# Mutating an antibody against DNA polymerase III subunit chi

An arginine stands out from a helix of DNA polymerase III subunit chi, a bacterial replication protein. Flanked by more arginines and a phenylalanine, it marks the site addressed by this antibody Fv. The structures and binding effects described here are all computed, with nothing measured.

Target: MTQVDFYILDDKARINRYSLACRLTEKIYHQGRRVFIHTVSADEARHMERLLWTFRQGSFIPHGLLGSADATTTPVIIGSSGDAGEEQDVLINLAPEVPNFFSRFSRVAELIDREPEVKRSGRERFRFYRNRGYPMNTHNIDL

Starting antibody: VH: EVQLLESGGGLVQPGGSLRLSCAASGLIISNDDMTWVRQAPGKGLEWVSGIDQAFGDIYYADSVKGRFTISRDNSKNTLYLQMNSLRAEDTAVYYCAKTSVGTTYFDYWGQGTLVTVSS VL: DIQMTQSPSSLSASVGDRVTITCRSSQGIYKALAWYQQKPEKAPQSLIYAINNLQSGVPSRFSGSGSGTDFTLTISNLQPEDFATYYCQQGYDDVYTFGGGTKVEIK

A model of the two together, with the target as the first chain:
């Protein structure tokens, strides 16, 4: 059954959910796992693609956009549609809604920062998983 | 061992005020959703108010909105319920209870403290 | 608020009986449904969470079922310690509500 982890940035945190996504992706990649990053729009997907190249000097995480990247050689895939291809390992959700394909994944990471709309939609996603009986943890992040 | 110990109940006149405390041991109250539930004599259970752990949001039953205020002091590991403008129908045993993160049920309960609103 | 309609309000039964208590919510609540047992002058105790999961230490003669808006607590082979009041509770929207309770009495 999918494990759900909420990462909630403290109101005083100096990073946002995109920077947190990069840090989590790097950690998960070094554990030898695959990551699918889900965004609300194609613009956000491109932002994440660029940020993964630049968030840490000397970081080289093979990544690409769904449909452009060869999944057999690319452990980090970024998408903004209702489709995750063949990905089923770790989902990082940056979109306001829970994607329909979430339950195929072993783990879902839900990222919440202090932006009021992100907190509002994050509360709804929390209720979504909780009411359906998924195992959940919360992580309060102070960076 | 988890313990929740309520205090501050007593006899108060209608329109009066009272503050309940729930001292927690064996758990850290900021790690869980914290709740007040009451039971009038011979009646059923009524949820009153809660604070969720994940977002720090506060919720009230319609019957107490504007009159009751829930709060917590994490340094004292204590949950509070400030009750103002008390009415006869607020007469009840008040329980402190908690849920674990990501669950929808109360897994630990205190023994309750009696509040009686009567002239 | 989500309303929880519990029935019956009371019932009389003998040791060894099978009893069924029902709870109906005013809207769908997914798995956010729990059952509690309360004995006189005691705090409630959690019996069942997420419709059908028994709490640690709860005898297997207790079972929960249901979906959508209709939920059932069943006690098979009723024992003397099972004479108590039972409550259902929804936790769907962070404004929790309880059913009215069912008092199970010795016949």
């Amino acid at each position: 059954m999918t494990q759900v982890d909420f990462y909630i940035l403290d109101d005083k945190a100096r990073i946002n959910r995109y920077s947190l996504a990069c840090r989590l992706t790097e950690k998960i990649y070094h554990q030898g796992r695959r990551v699918f990053i889900h965004t609300v729009s194609a613009d956000e997907a491109r932002h994440m693609e660029r940020l993964l190249w630049t968030f840490r000097q000397g970081s080289f995480i093979p990544h690409g956009l769904l449909g452009s990247a060869d999944a057999t050689t690319t452990p980090v895939i970024i998408g903004s549609s209702g489709d995750a291809g063949e990905e089923q390992d770790v989902l990082i959700n940056l979109a306001p809604e829970v994607p329909n394909f979430f339950s195929r994944f072993s783990r879902v990471a839900e990222l919440i920062d202090r932006e009021p709309e992100v907190k509002r939609s994050g509360r709804e996603r929390f209720r979504f998983y909780r009411n359906r009986g998924y195992p959940m943890n919360t992580h309060n992040i102070d960076l | 061992e988890v313990q929740l110990l309520e205090s501050g109940g007593g006899l108060v006149q209608p329109g009066g005020s009272l503050r309940l405390s729930c001292a927690a041991s064996g758990l850290i109250i900021s790690n869980d959703d914290m709740t007040w539930v009451r039971q009038a004599p011979g009646k059923g259970l009524e949820w009153v108010s809660g604070i969720d752990q994940a977002f720090g949001d506060i919720y009230y039953a319609d019957s107490v909105k504007g009159r009751f205020t829930i709060s917590r002091d994490n340094s004292k590991n204590t949950l509070y319920l400030q009750m103002n403008s008390l009415r006869a129908e607020d007469t009840a045993v008040y329980y402190c209870a908690k849920t674990s993160v990501g669950t929808t049920y109360f897994d630990y309960w205190g023994q309750g403290t009696l509040v009686t609103v009567s002239s | 608020d989500i309303q929880m309609t519990q029935s019956p309000s009371s019932l009389s039964a003998s040791v060894g009986d099978r009893v069924t208590i029902t709870c109906r919510s005013s809207q769908g609540i997914y798995k956010a449904l729990a059952w509690y047992q309360q004995k006189p002058e005691k705090a409630p105790q959690s019996l069942i969470y997420a419709i059908n999961n028994l709490q640690s230490g709860v005898p297997s003669r207790f079972s929960g079922s249901g979906s959508g808006t209709d939920f059932t607590l069943t006690i098979s082979n009723l024992q003397p310690e099972d004479f108590a009041t039972y409550y259902c509770q929804q936790g769907y929207d962070d404004v929790y509500t309880f059913g009215g309770g069912t008092k199970v009495e010795i016949k």

Numbering runs sequentially along each chain. Antibody residues are marked VH or VL, and the others belong to the target. Each mutant is made from, and compared with, the best design so far, called the incumbent.

1. What do VH D57E and VH T104Q do together? They are predicted to weaken binding. In CDR-H2, VH Glu57 keeps the aspartate's salt bridge to Arg123. In CDR-H3, VH Gln104 still rests against Arg130 and adds a hydrogen bond to Asn131. VH Asp33 and VL Asp93 also gain polar contacts, but VL Tyr92 loses its backbone hydrogen bonds to Arg130 and Asn131, which may outweigh the gains.

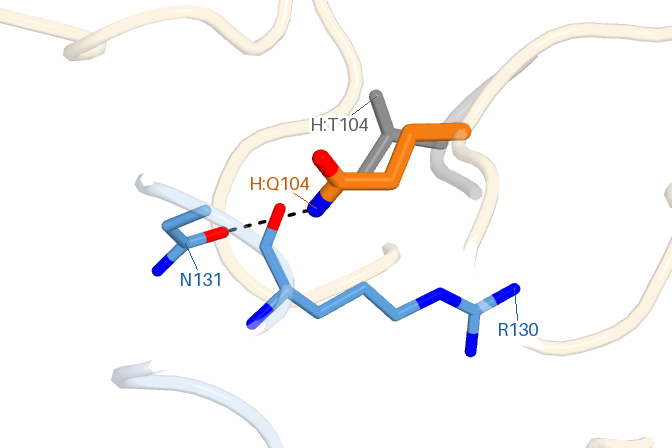
VH T104Q beside Arg130 and Asn131, with the old side chain gray, the new one orange and target residues blue. These views use one predicted model apiece and draw its polar contacts as dashes; the text follows the consensus of the predictions, so the two can differ.

2. How does VH T103K fare with VL K31G? The pair is predicted to be neutral, so the incumbent stays. VH position 103 only grazes Arg130 with either side chain. In CDR-L1, glycine gives up the lysine's contact with Arg132 and its backbone hydrogen bond to Asn131. Either these matter little or the other mutation compensates.

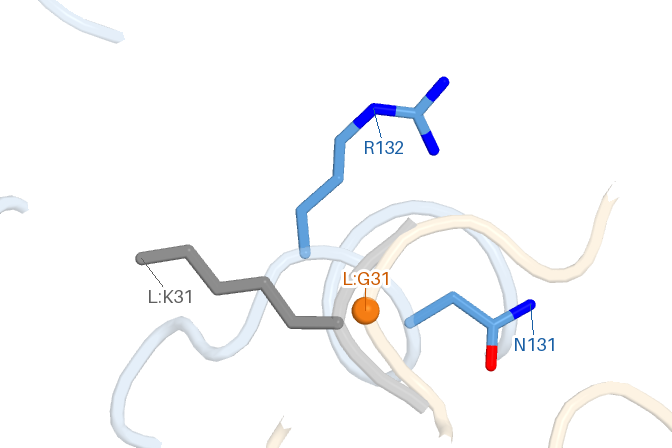
VL K31G with Asn131 and Arg132.

3. Does VL N52S change anything? Predicted binding is about the same. Neither side chain at this CDR-L2 position makes lasting contact with the target. VH Phe55 picks up Ile112, without evident benefit.

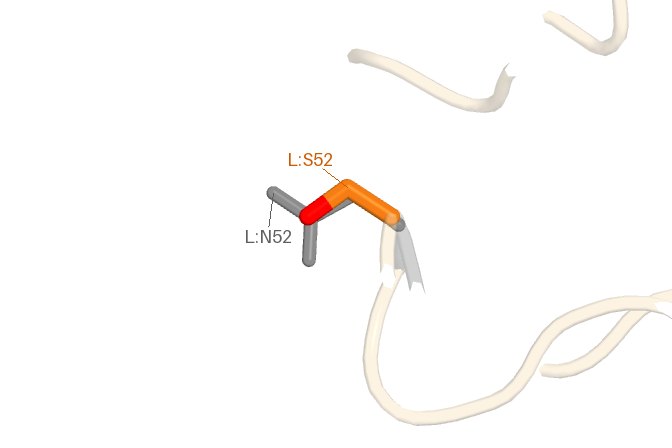
VL N52S, with no target residue near enough to show.

4. What about VH Y59R with VL G91N? The predicted effect is strongly negative, and the mutant cannot be placed reliably on the target. VH Tyr59 hydrogen-bonds to Arg127, so an arginine there could set like charges together. VL Gly91, in CDR-L3, skims Arg130 and Asn131 and may have no room for a side chain.

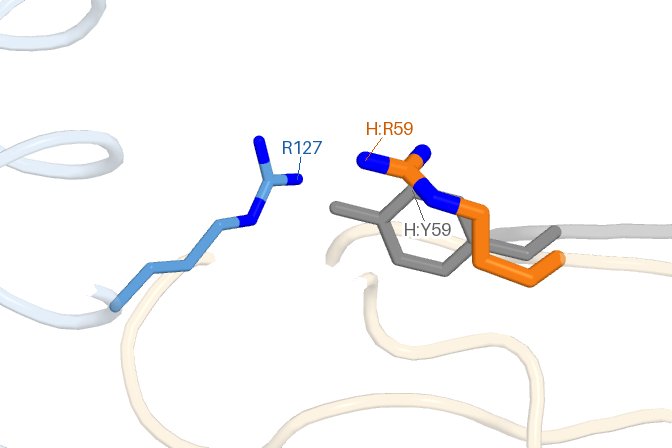
VH Y59R with Arg127.

5. What follows from VH T103P and VL Y92D? They are expected to hurt badly, leaving the binding mode uncertain. In the incumbent, VL Tyr92 lies against Asn131 and bonds through its backbone to Arg130 and Asn131. Aspartate suits the site's charge but lacks the ring that may steady this arrangement. Proline could also distort CDR-H3.

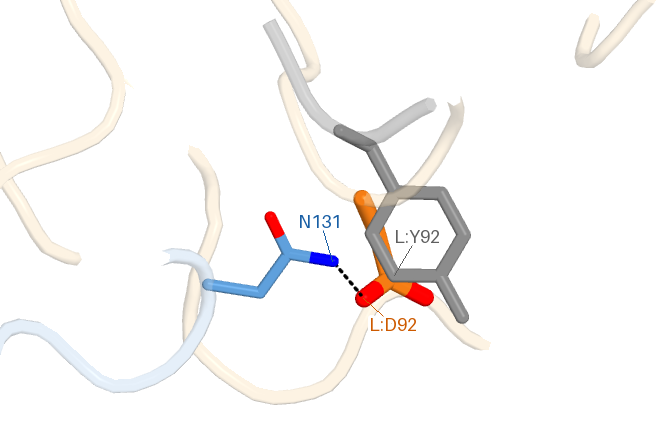
VL Y92D with Asn131.

6. How do VH F55Y and VL A32L compare with the incumbent? Predicted binding is much weaker, and no dependable complex emerges. VH Phe55 nestles among Ile8, Gly122, Arg123 and Phe126, where a hydroxyl might be buried without a partner. Leucine may also crowd Asn131, which VL Ala32 just brushes.

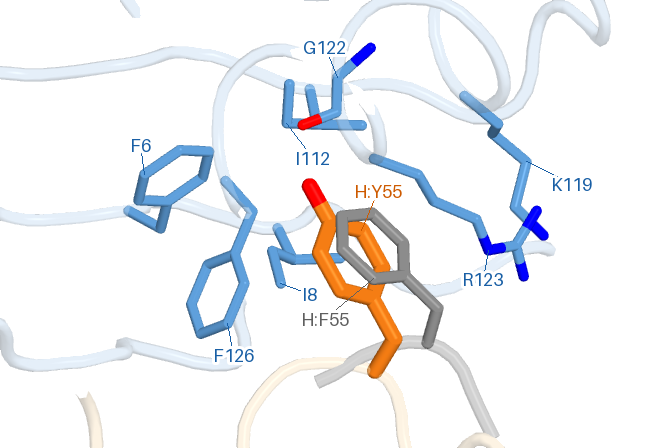
VH F55Y amid target residues including Ile8, Gly122, Arg123 and Phe126.

7. What happens with VH D57L and VL G91K? The pair is predicted to be highly deleterious, with no trustworthy placement. Leucine cannot form the salt bridge that VH Asp57 makes to Arg123, and lysine brings bulk and positive charge close to Arg130. Either could be responsible.

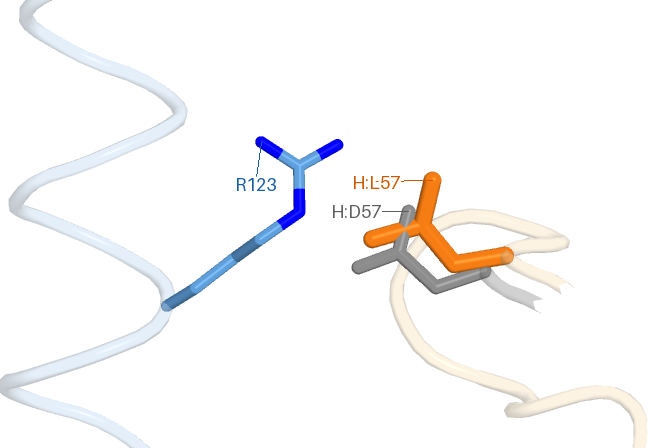
VH D57L with Arg123, overlaid on the incumbent's pose.

8. And VH G102L with VL G91A? These are predicted to weaken binding sharply, leaving the complex ill defined. VH Gly102 sits lightly against Phe126, Arg130 and Met136, while VL Gly91 skirts Arg130 and Asn131. Glycine may be needed at one or both positions for close approach or an unusual backbone bend.

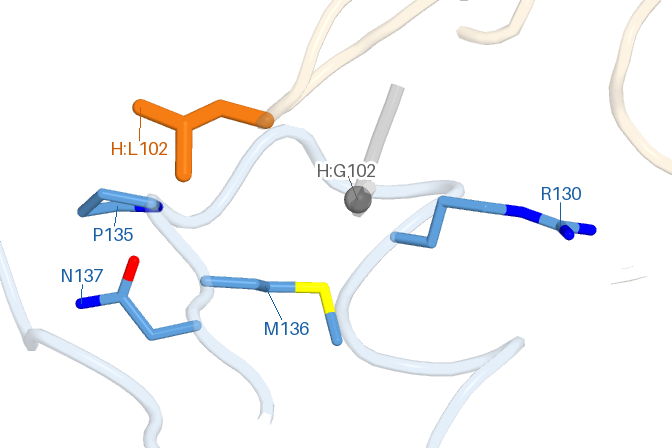
VH G102L near Arg130, Met136 and Asn137, overlaid on the incumbent's pose.

9. What comes of VH Y105S and VL I29L? They are expected to help, and this mutant becomes the incumbent. VH position 105 has no sustained target contact before or after, and VL position 29 stays at the fringe of Asn131. Elsewhere, VH Val101 now meets Met136 and Asn137, and VH Phe55 reaches Ile112, while VL Tyr30 slips off Asn131. The loops may have settled differently, though neither mutation can be credited alone.

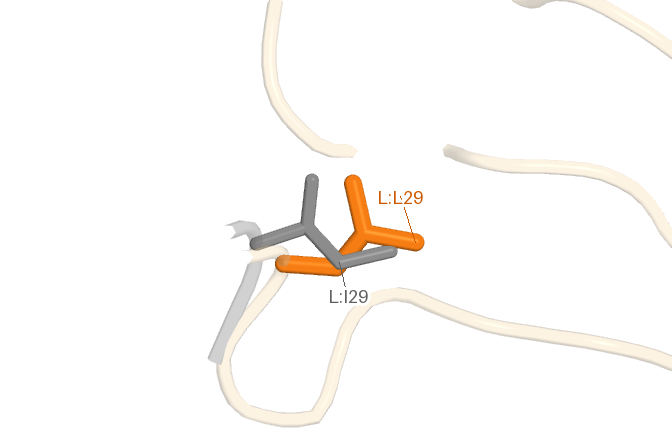
VL I29L, with no target residue in close range.

10. Where does VH D52N with VH T103K lead? The predicted effect is positive, and both are carried forward. VH position 52 stays clear of the target, and VH Lys103, like the threonine, hardly meets Arg130. VL Tyr30 regains Asn131 as VH Val101 loses Met136. These contacts do not explain the gain, particularly as the pair adds positive charge facing a basic site.

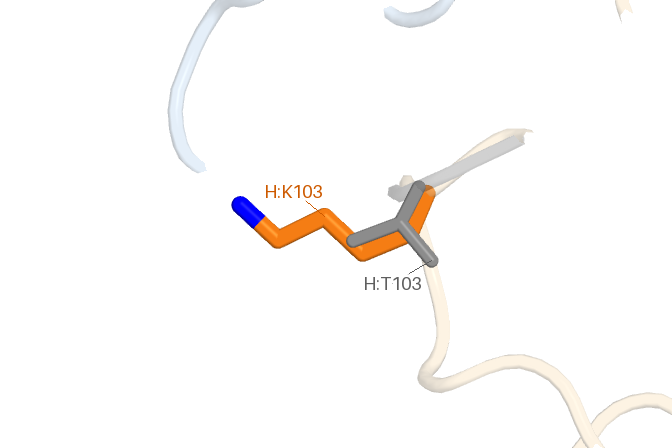
VH T103K, with no target residue close enough to draw.

11. What does VL N52S do in this background? It is again predicted to be neutral and is not kept. Both small polar side chains remain away from the interface.

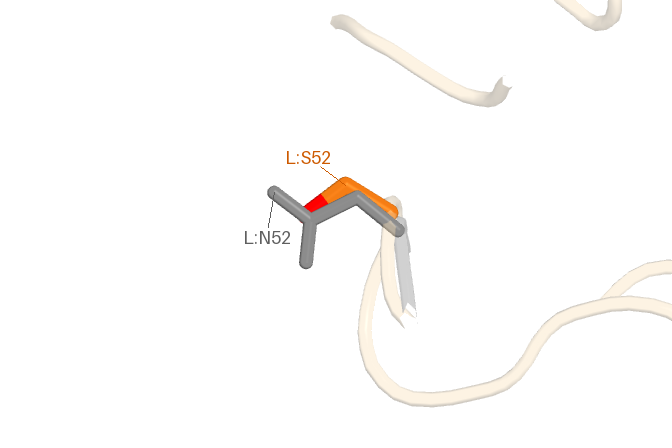
VL N52S, with no target residue nearby to show.

12. What is the effect of VH F55A with VH K103T? Predicted binding is far weaker, and the antibody's position becomes doubtful. Alanine removes the ring that lies among Ile8, Ile112, Gly122, Arg123 and Phe126. Threonine at VH position 103 is compatible with the earlier complexes, so the emptied pocket is the likelier cause.

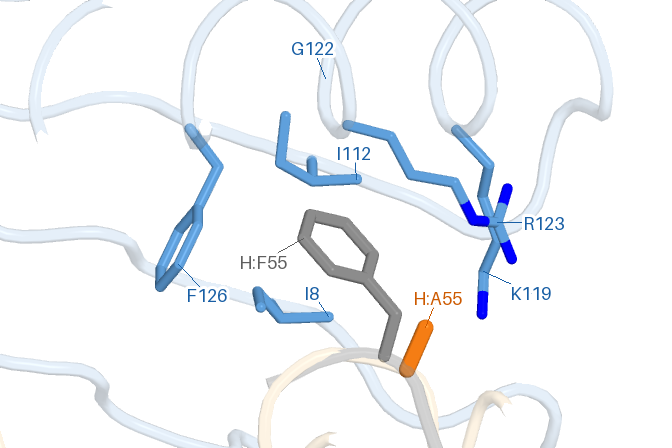
VH F55A near Ile8, Ile112, Gly122, Arg123 and Phe126, overlaid on the incumbent's pose.

13. How do VH D57S and VL D93S perform? They are expected to hurt considerably. VH Ser57 loses the salt bridge and scarcely reaches Arg123, while VL position 93 stays marginal to Arg130. VL Gly91 gains a backbone hydrogen bond to Arg130, and VL Tyr30 loses Asn131. Removing two negative charges opposite these arginines plausibly accounts for the decline.

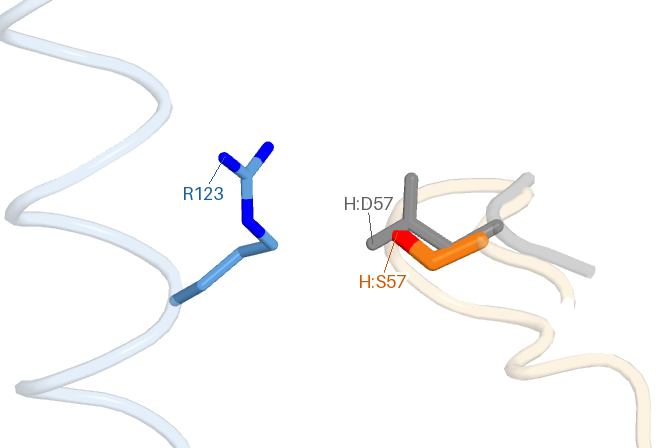
VH D57S with Arg123.

14. What does VH F106P do alone? It is predicted to strengthen binding and joins the incumbent. Neither residue at this CDR-H3 position holds a contact with the target. However, VH Gln53 recovers its starting hydrogen bond to Thr138, and VL Asp94 now lies against Arg127. Proline restricts the backbone and may hold the loop in a favorable shape.

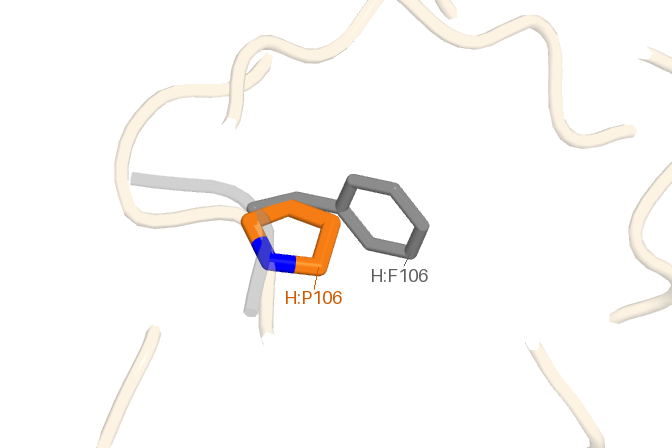
VH F106P, with no target residue within drawing range.

15. What if VH F55Y is paired with VL G91K? The predicted effect is strongly negative, with no credible binding mode. The hydroxyl again risks burial near Ile8 and Phe126, and the lysine risks crowding and repelling Arg130. Each has appeared in another poorly ranked pair, so their effects cannot be separated.

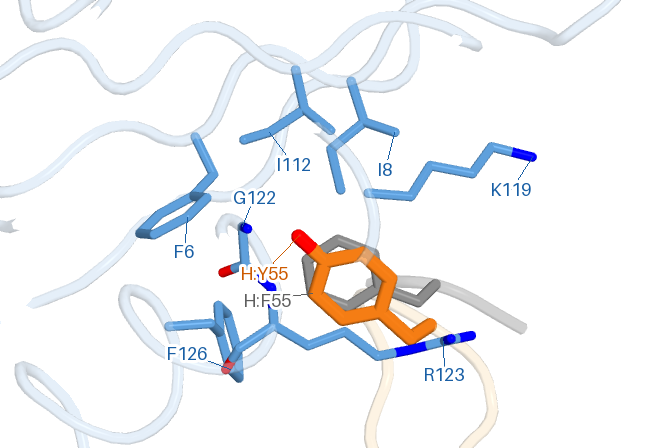
VH F55Y among target residues including Ile8, Gly122, Arg123 and Phe126.

16. How much does VL Y30N matter? Predicted binding is essentially unchanged, and the incumbent stays. Asparagine still lies against Asn131 and Arg132 but lacks the tyrosine's hydrogen bond to Arg132. That bond and the aromatic ring both appear dispensable in CDR-L1.

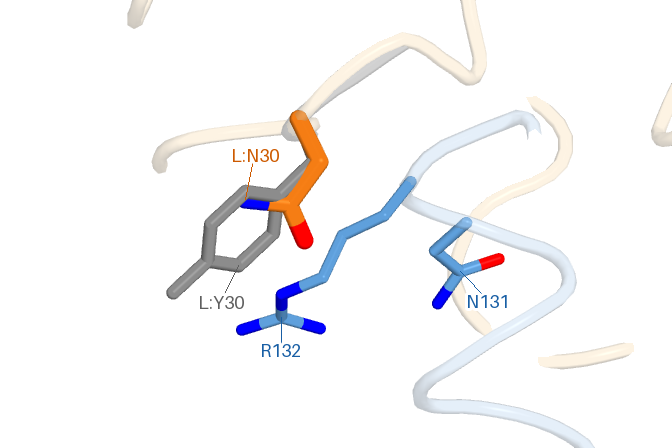
VL Y30N with Asn131 and Arg132.

17. What do VH G102E and VL A32S bring? They are predicted to be deleterious. VH Glu102 presses on Met136, where glycine made only light contact, and VL Ser32 hydrogen-bonds to Asn131. VH Asp33 gains a salt bridge to Arg130, but VH Val101 leaves Asn137 and VL Tyr92 loses its backbone bond to Arg130. As in mutant 1, new polar contacts may come at the cost of a better fit.

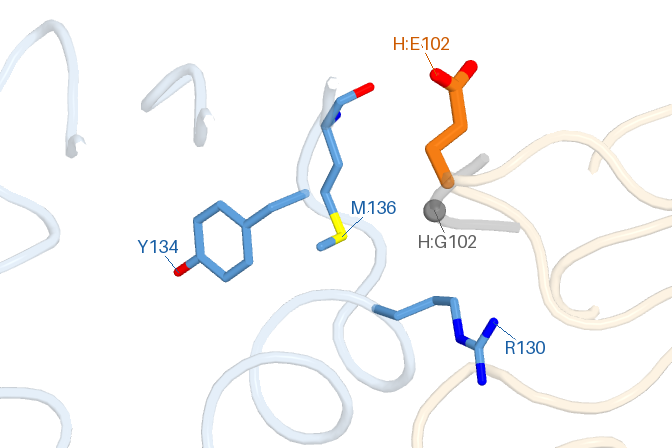
VH G102E with Arg130, Tyr134 and Met136.

The best design is mutant 14, which carries VH D52N, T103K, Y105S and F106P with VL I29L. Its interface is modelled with confidence, and its predicted binding is much stronger than the starting antibody's.

Final antibody: VH: EVQLLESGGGLVQPGGSLRLSCAASGLIISNDDMTWVRQAPGKGLEWVSGINQAFGDIYYADSVKGRFTISRDNSKNTLYLQMNSLRAEDTAVYYCAKTSVGKTSPDYWGQGTLVTVSS VL: DIQMTQSPSSLSASVGDRVTITCRSSQGLYKALAWYQQKPEKAPQSLIYAINNLQSGVPSRFSGSGSGTDFTLTISNLQPEDFATYYCQQGYDDVYTFGGGTKVEIK

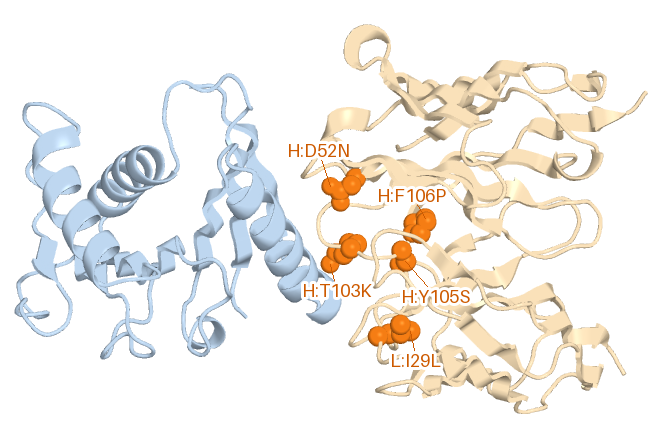
The final complex, with the target pale blue, the antibody pale orange and the mutated side chains as orange spheres.

For this target, the predictions favor a nonpolar ring supported by acidic side chains. VH Phe55 fills the pocket by Ile8, Gly122, Arg123 and Phe126, with VH Ala54 alongside. VH Asp57 pairs with Arg123, and VL Asp94 with Arg127 and Arg130, while VH Thr104 rests on Arg130. VL Tyr92 supplies backbone hydrogen bonds to Arg130 and Asn131. Along the target's strand, VH Gln53 offers a polar partner for Thr138 and VH Val101 a compact nonpolar contact. VL Tyr30 and Lys31 cover Asn131 and Arg132 but seem more tolerant of change.

The predictions argue against altering VH Phe55 or VL Tyr92, removing the charge at VH Asp57, placing arginine at VH position 59, or adding side chains at VL Gly91 and VH Gly102, although all this evidence comes from paired mutations. The predicted gains come from positions with little or no target contact, which suggests keeping the contact residues and adjusting the loops that present them.